# Fitting a nanobody to a MoaD/ThiS family protein

The nanobody in this tutorial covers a patch of exposed aromatic side chains on the β-sheet of its target, a MoaD/ThiS family protein from an Alphaproteobacteria bacterium. A short helix and a loop flank the patch, and the C-terminal tail runs out beside it. All structures and outcomes here are computed predictions rather than measurements, so real binding may differ.

Target sequence: MATVRFTSALKRFLAAPPAEVAGATVGEALAAVFEARPALRGYVLDDQGALRRHVAVYIGGEAVRDRVKLSDPIGPEDDIYVFQALTGG

Starting nanobody: EVQLVESGGGLVQPGGSLRLSCAASGGTLSDYLTGWFRQAPGKEREFVAAIHQSLGFRAYADSVKGRFTISADNSKNTAYLQMNSLKPEDTAVYYCAKLNDYGDYDWGQGTLVTVSS

Folding the sequences together gives this model.
């Protein structure tokens, strides 16, 4: 299973511990995370299911190439890093 | 508010080394994505390297892998870029950046690195 990790900035507002998830693509891994924790979806994806402008996703040290369909392949030992900025004052 | 101050740039011969520093004040770096970007004359600003201390994350542009190492010292609130085996194509203004709470980068003023014989 791949491990999805969130920034500590998100942790100020939501519990977002590392999650171990199944999936063949970044999109599938994130969908599995959002199934368990629906509140995270709106912080990561826009209404069209693409990564929000202020969100960066990395597979290990490589940035996700497909920000729209999230079709980048993942393996069972991959670390997926989600960096997001929270709007707020 | 956060201030980022780069230092360590200069003139160096091909094959040489430099260490850049990015000291932060007004906010911590350890829980934020922090990185280095560079811009050569007539070119777009390009990603060089990034670190997120709390997550144990590091990433490098392909053009610098194996030659550059990003690191940070939380006790000094400072990020570092060790640049080895420098080439003329590494000549650029190097900028430190931190991804802020608003989804934008906070940028330093830049430090010039010139690699020339």
């Amino acid at each position: 299973m791949a491990t999805v990790r969130f920034t500590s900035a998100l942790k100020r507002f939501l519990a977002a511990p590392p999650a171990e998830v199944a999936g063949a693509t970044v999109g599938e891994a994130l969908a599995a995370v959002f199934e368990a924790r629906p509140a995270l979806r709106g912080y990561v994806l826009d209404d069209q299911g693409a990564l929000r402008r202020h969100v960066a996703v990395y597979i290990g040290g490589e940035a996700v190439r497909d920000r729209v369909k999230l079709s980048d392949p993942i393996g069972p030992e991959d670390d997926i890093y989600v960096f997001q900025a929270l709007t707020g004052g | 508010e956060v201030q980022l101050v780069e230092s360590g740039g200069g003139l160096v011969q091909p094959g040489g080394s430099l260490r850049l520093s990015c000291a932060a004040s007004g906010g911590t770096l350890s829980d934020y994505l922090t990185g280095w970007f560079r811009q050569a004359p007539g070119k777009e600003r390009e990603f060089v390297a990034a670190i997120h201390q709390s997550l144990g994350f590091r990433a490098y542009a392909d053009s610098v892998k194996g030659r550059f190492t990003i690191s940070a010292d939380n006790s000094k609130n400072t990020a570092y870029l060790q640049m080895n085996s420098l080439k003329p194509e590494d000549t650029a203004v190097y900028y430190c950046a931190k991804l802020n709470d608003y989804g934008d980068y906070d940028w330093g003023q830049g430090t010039l690195v010139t690699v020339s014989s």

Residues are numbered sequentially along each chain, not by an antibody scheme. At the start, binder L33 in CDR1 and L55, F57 and A59 in CDR2 together cover target Y58, Y81 and F83. Binder K65 and D101 form salt bridges with target E62 and R12, respectively, while binder D62 lies near the like charge of target E62.

Each variant adds substitutions to the template, the best binder so far, and is compared with it.

## The aromatic patch and its rim

Q: What does L55S+G56N+Y102D do to the starting design?

A: It is expected to reduce affinity. In the template, binder L55 rests on target Y81 and F83, while binder G56 and Y102 only graze the target. The variant cannot be placed reliably, so its contacts are unknown. Serine may be too small and polar to cover the rings, but any of the three substitutions could contribute.

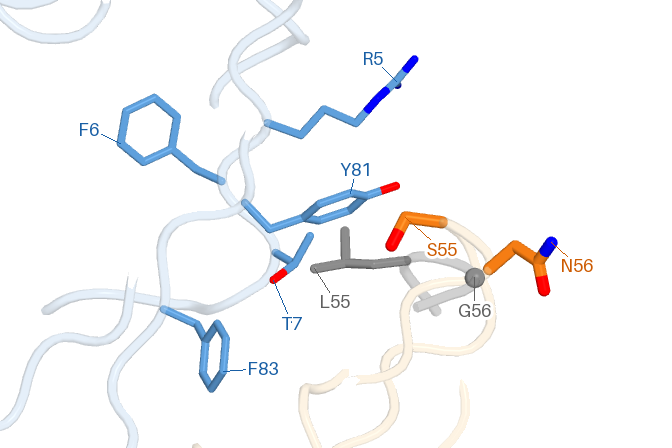
L55S and G56N near target Y81 and F83, with old side chains in gray, new ones in orange and target residues in blue. Each close-up shows one of several predicted models, with close polar atoms joined by dashes; the text counts only contacts that most of the models share.

Q: How does H52Y+L99E+Y102W fare?

A: It is superior by the score and becomes the template. Binder H52 only brushes target F83, whereas Y52 lies against target T7 and F83 and hydrogen-bonds to target S8, including its backbone. In CDR3, E99 replaces a leucine without steady contacts, hydrogen-bonding to target T7 and touching target Q84. Binder W102 has no stable partner here. Elsewhere, binder Y105 bonds to the backbone of target Q84, and binder W107 meets target G88. Polar groups plausibly suit this hydroxyl-bearing rim, although no substitution is isolated.

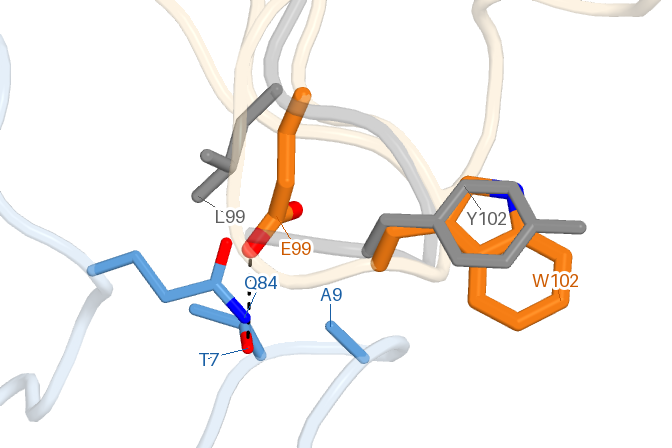
L99E and Y102W near target T7, A9 and Q84, with the old binder laid onto the new pose.

Q: What follows from L33W+L55N+Y105P, one substitution in each CDR?

A: The variant is far inferior by the score and is dropped. In the template, binder L33 contacts target F83 and L86, binder L55 lies on target Y81 and bonds to it through the backbone, and binder Y105 bonds to target Q84. No dependable pose emerges afterwards. Tryptophan may crowd the patch, asparagine may cover it poorly, and proline may distort CDR3.

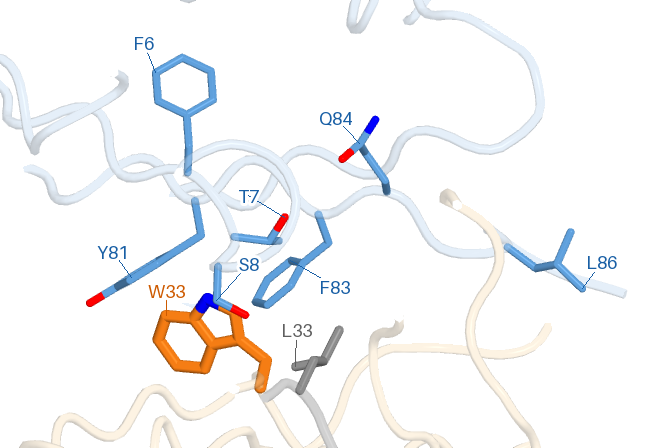
L33W among target T7, F83, Q84 and L86.

Q: What about T34N alone, in CDR1?

A: It is about level by the score, so the template stays. Neither threonine nor asparagine holds a target contact. Binder L55 loses its packing against target Y81 at no evident cost.

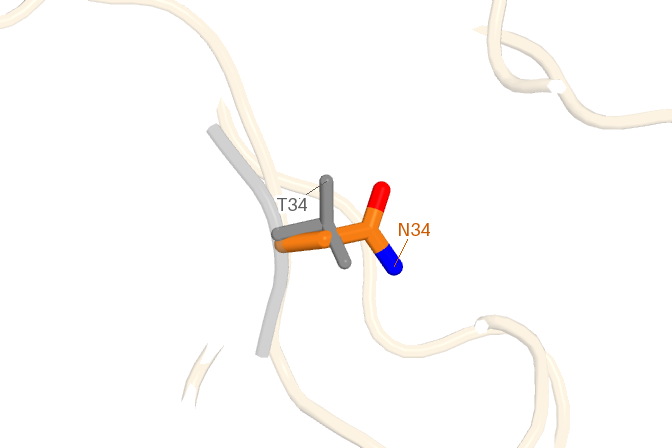
T34N, with no target residue close enough to draw.

Q: What happens when G56D adds a charge to CDR2?

A: Predicted affinity hardly moves, and the variant is not kept. Both residues only skim target Y81, which suggests that the charge stays in solvent. Binder Y105 gains packing with target Q84, while binder F37 and W107 lose theirs with target T87 and G88.

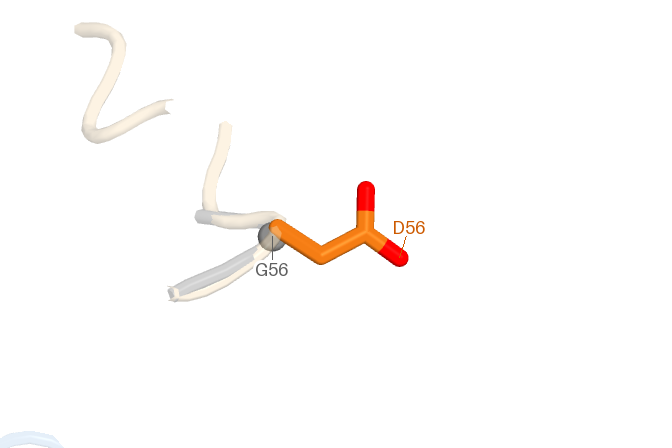
G56D, with no target residue within drawing range.

Q: How does the CDR2 pair A50L+F57Y compare?

A: It is expected to reduce affinity greatly. In the template, binder A50 lightly touches target L86, and binder F57 nestles among target Y58, Y81 and F83. The variant has no trustworthy pose. Burying a tyrosine hydroxyl without a partner could be costly, as could the extra bulk of leucine.

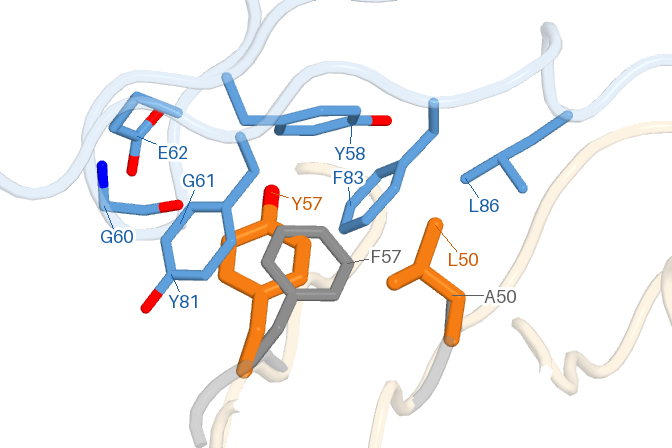
F57Y and A50L laid onto the earlier pose, near target Y58, Y81, F83 and L86.

Q: And two new aromatic side chains, L33W+G56F?

A: This variant is far inferior by the score. It replaces a leucine fitted against target F83 and L86 and a glycine at the edge of target Y81, and its placement is uncertain. Both variants with L33W fare very badly, suggesting limited room there, though each carries other substitutions.

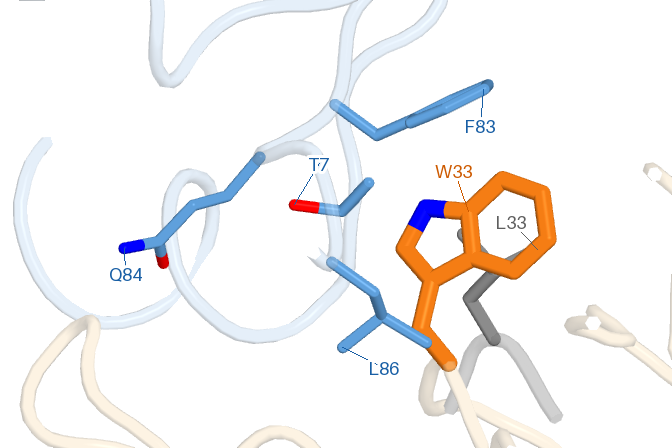
L33W beside target T7, F83, Q84 and L86.

## The flanks of CDR2 and CDR3

Q: What does removing a CDR3 charge with D104N do?

A: It leaves expected affinity essentially unchanged and is not adopted. Neither side chain engages the target steadily, and the lost contact between binder W107 and target G88 seems to matter little.

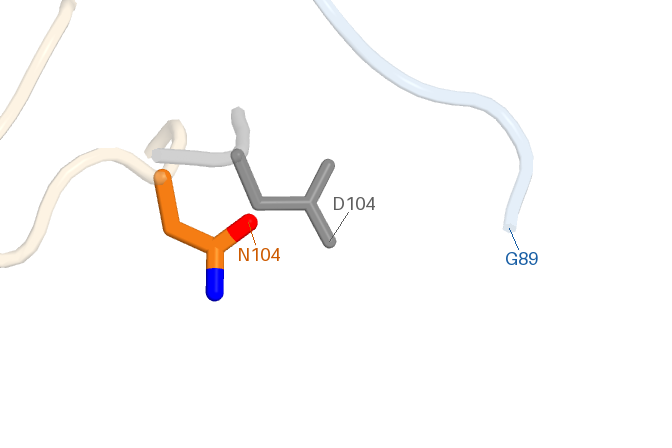
D104N near target G89.

Q: What comes of two glutamates, G56E+D104E?

A: The variant roughly ties with the template by the score and is set aside. Binder E56 grazes target Y81 as glycine does, and binder position 104 still lacks a steady partner. Binder F37 slips off target T87. Both substituted positions appear peripheral enough to tolerate an acid.

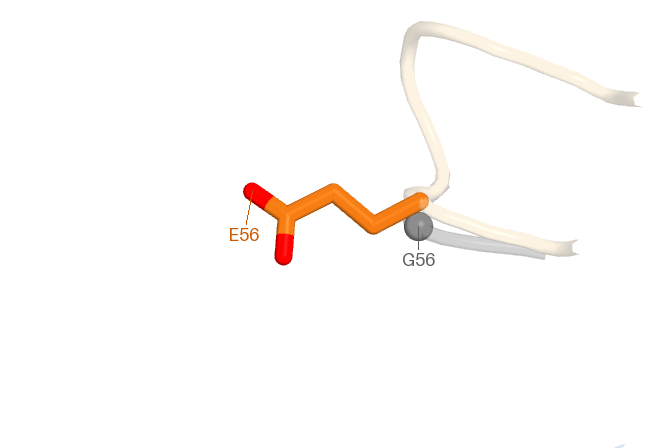
G56E, with no target residue near enough to show.

Q: How do the neighbouring substitutions F57Y+R58F perform?

A: They are expected to reduce affinity sharply. Template R58 scarcely reaches target G61, whereas binder F57 contacts all three rings of the patch. No reliable complex is predicted for the variant. The recurrence of F57Y casts suspicion on its hydroxyl without clearing R58F.

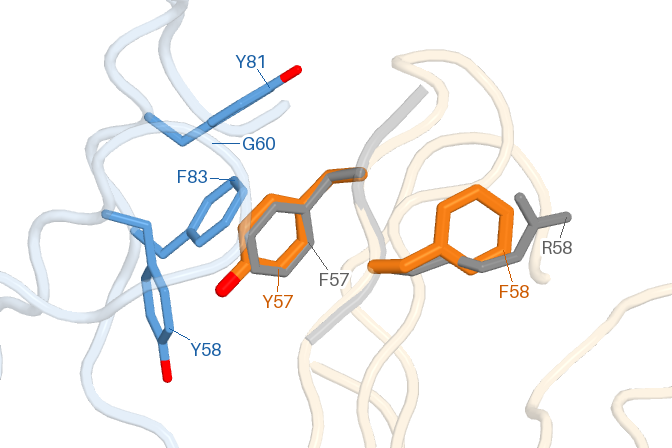
F57Y and R58F laid onto the earlier pose, near target Y58, G60, Y81 and F83.

## CDR3 and the short helix

Q: What is the effect of G56D+N100V+G103L?

A: It is expected to enhance affinity, and all three substitutions enter the template. Where binder G103 only brushes target Q84, L103 makes a backbone hydrogen bond to it and leans on target H54. Binder D56 and V100 lose their predecessors' faint contacts with target Y81 and A9.

The pose also shifts. In the binder framework, E44 forms a salt bridge with target R53, R45 pairs backbones with target G88, and F37 moves from target T87 to A85. Binder L33 leaves target L86, and binder Y52 loses a bond to target S8. Leucine's added nonpolar surface is a plausible contributor, but it is not tested alone.

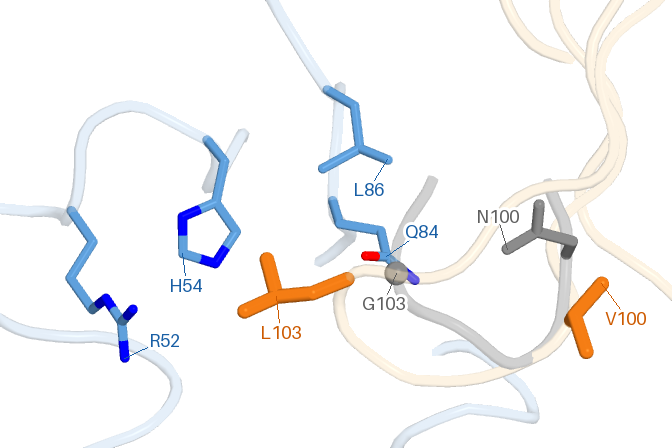
G103L and N100V near target R52, H54, Q84 and L86.

Q: Where does T34N+D101Q lead?

A: The variant is superior by the score and is carried forward. Binder D101 gives up a salt bridge with target R12 and a backbone bond to target Q84; Q101 instead lies along target K11 and bonds to the backbone of target R12. Binder W102 gains a backbone-to-backbone bond with target A9, and binder L55 regains its bond to target Y81. Since T34N makes no steady contact and is neutral alone in an earlier template, D101Q may be helping CDR3 settle against the helix.

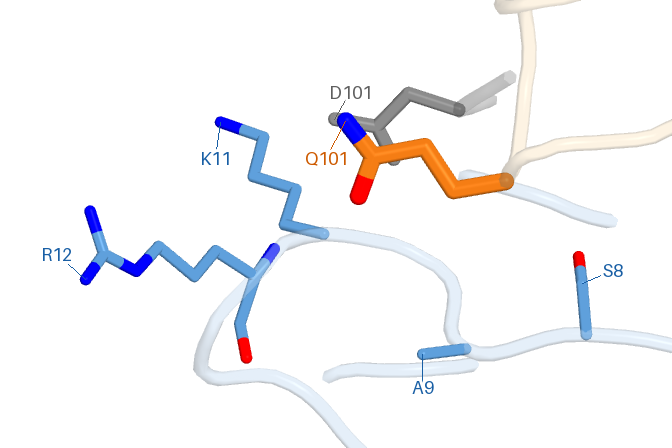
D101Q beside target S8, A9, K11 and R12.

Q: What does L55M+Q101H+W102I bring?

A: It is inferior by the score, so the template stands. Binder W102 now occupies a largely hydrophobic pocket of target L10, Y43, V55, F83 and Q84, with backbone bonds to target S8 and A9. The smaller I102 touches target A9, L10, F13, L14 and Y43 but lacks those bonds and the strand contacts. Binder H101 turns from target K11 and R12 to F13 and Q84, and binder M55 trades the bond to target Y81 for contacts with target R5, T7 and K11. Binder E99 also loses its hold on target T7. Poorer pocket filling is one possible cause.

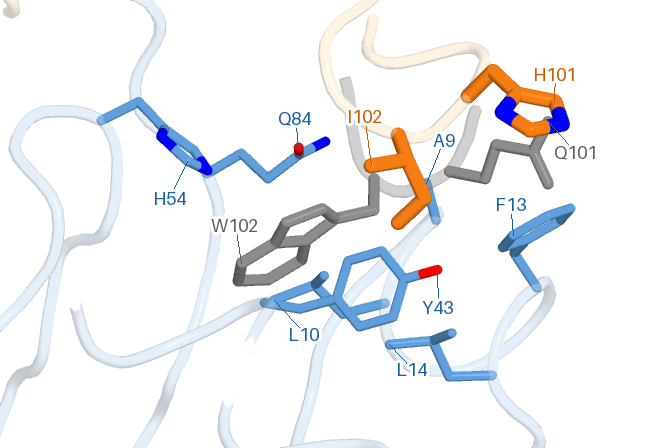
W102I and Q101H among target A9, L10, F13, Y43 and Q84.

## The sheet face and the tail

Q: How does F57Y+E99H turn out?

A: A large reduction in affinity is expected. In the template, binder E99 hydrogen-bonds to target T7 and S8, and binder F57 sits on the aromatic patch. The variant's pose is unresolved. Histidine may replace a carboxylate poorly beside these hydroxyls, though F57Y could account for the drop by itself.

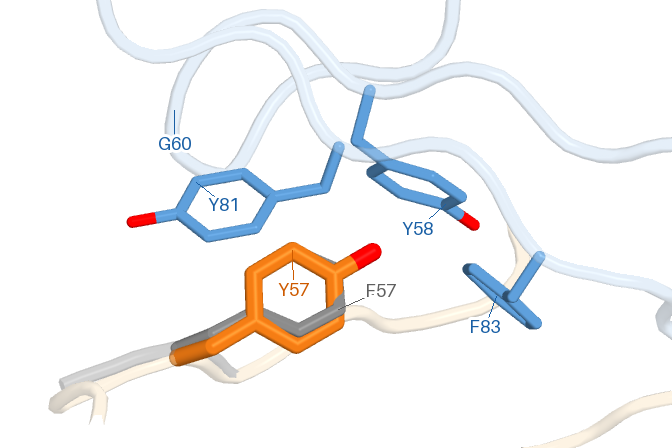
F57Y laid onto the earlier pose, facing target Y58, G60, Y81 and F83.

Q: What about R58K in CDR2?

A: It is comparable by the score and is not retained. Lysine keeps the positive charge and, like arginine, only skims target G60 and G61.

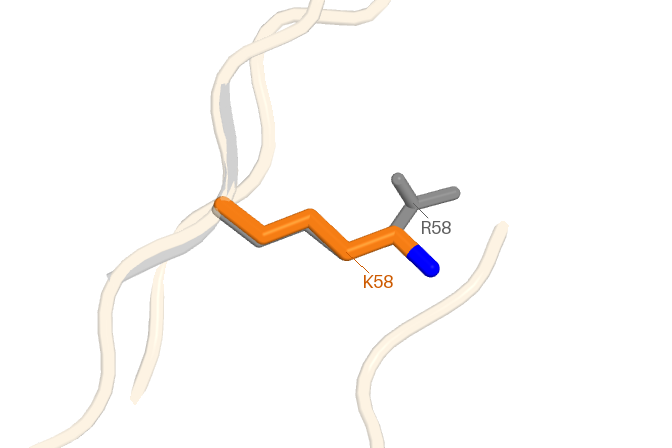
R58K, with no target residue close enough to appear.

Q: What results from L55I+F57Y?

A: The variant is far inferior by the score. Template L55 makes a backbone bond to target Y81, which binder F57 also contacts, and no credible pose remains once both are replaced. Isoleucine's branching may contribute, but F57Y now accompanies a large loss with four different partners, making it the likeliest common cause.

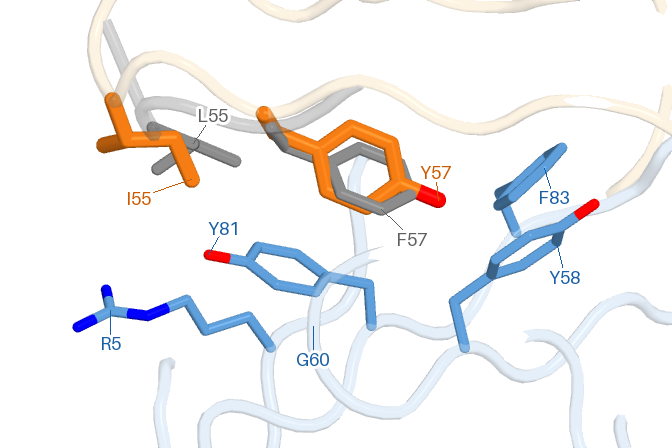
F57Y and L55I laid onto the earlier pose, near target R5, Y58, Y81 and F83.

Q: What does Y105V do near the end of CDR3?

A: It is expected to enhance affinity and joins the template. Valine keeps tyrosine's contact with target L86 but gives up the hydrogen bond to the backbone of target Q84. The pose shifts: binder D31 gains a backbone bond to target S8, and binder Y32 settles on target S8 and A9. Binder L33, F37 and E44 lose their respective contacts with target T7, A85 and R53. This gain belongs to one substitution, perhaps because a compact side chain lets the nanobody reseat with CDR1 against the helix.

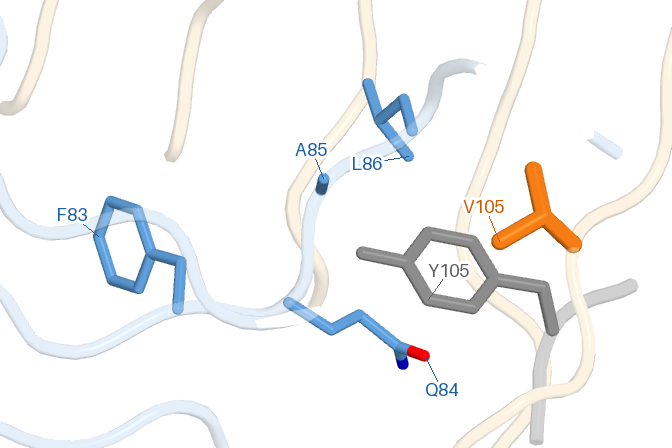
Y105V beside target F83, Q84, A85 and L86.

Q: How does N34M+F57E+L103H compare?

A: It is expected to reduce affinity substantially and is discarded. In the template, binder N34 grazes target L86, binder F57 covers the aromatic patch, and binder L103 engages target H54 and Q84. The variant cannot be positioned with confidence. Burying a charge among the rings is probably costly, although the other substitutions may add to the loss.

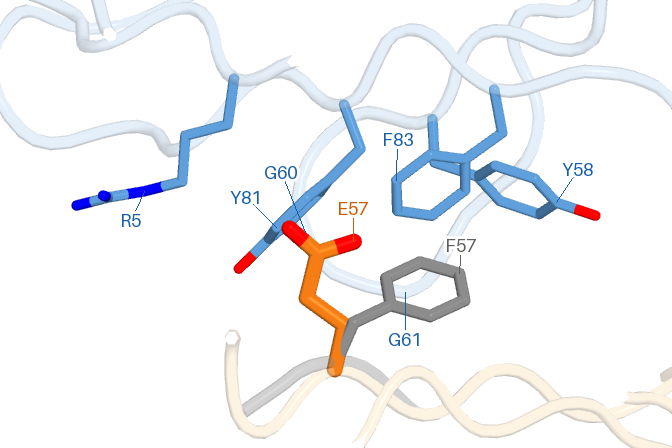
F57E laid onto the earlier pose, near target R5, Y58, Y81 and F83.

## The whole interface

The best design carries T34N+H52Y+G56D+L99E+N100V+D101Q+Y102W+G103L+Y105V. It is far superior to the start by the score, and its interface is predicted with confidence.

Final nanobody: EVQLVESGGGLVQPGGSLRLSCAASGGTLSDYLNGWFRQAPGKEREFVAAIYQSLDFRAYADSVKGRFTISADNSKNTAYLQMNSLKPEDTAVYYCAKEVQWLDVDWGQGTLVTVSS

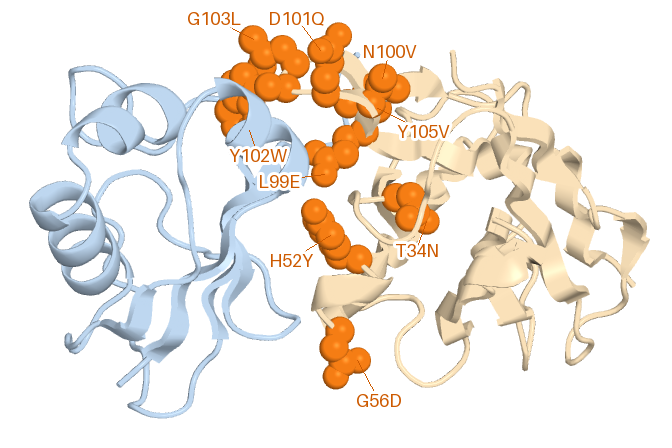
The final complex, with the target in pale blue, the binder in pale orange and side chains that differ from the start as orange spheres.

The predictions favor nonpolar cover for target Y58, Y81 and F83, supplied by binder L33, L55, F57 and A59. At the polar rim of target T7, S8 and Q84, they favor hydrogen-bonding side chains such as binder Y52 and E99. In CDR3, they favor a large aromatic at 102 for the pocket around target L10, F13, Y43 and V55, a leucine at 103 against target H54, and a compact valine at 105 against target L86. The backbones of binder Q101 and L103 bond to target Q84, and the salt bridge to target R12 appears dispensable.

Most of these preferences are inferred from combined substitutions. Acids at binder position 56 and conservative changes at 58 and 104 make little predicted difference. The predictions argue against tryptophan at binder position 33, small polar residues at 55 and, most consistently, a hydroxyl or a negative charge at 57.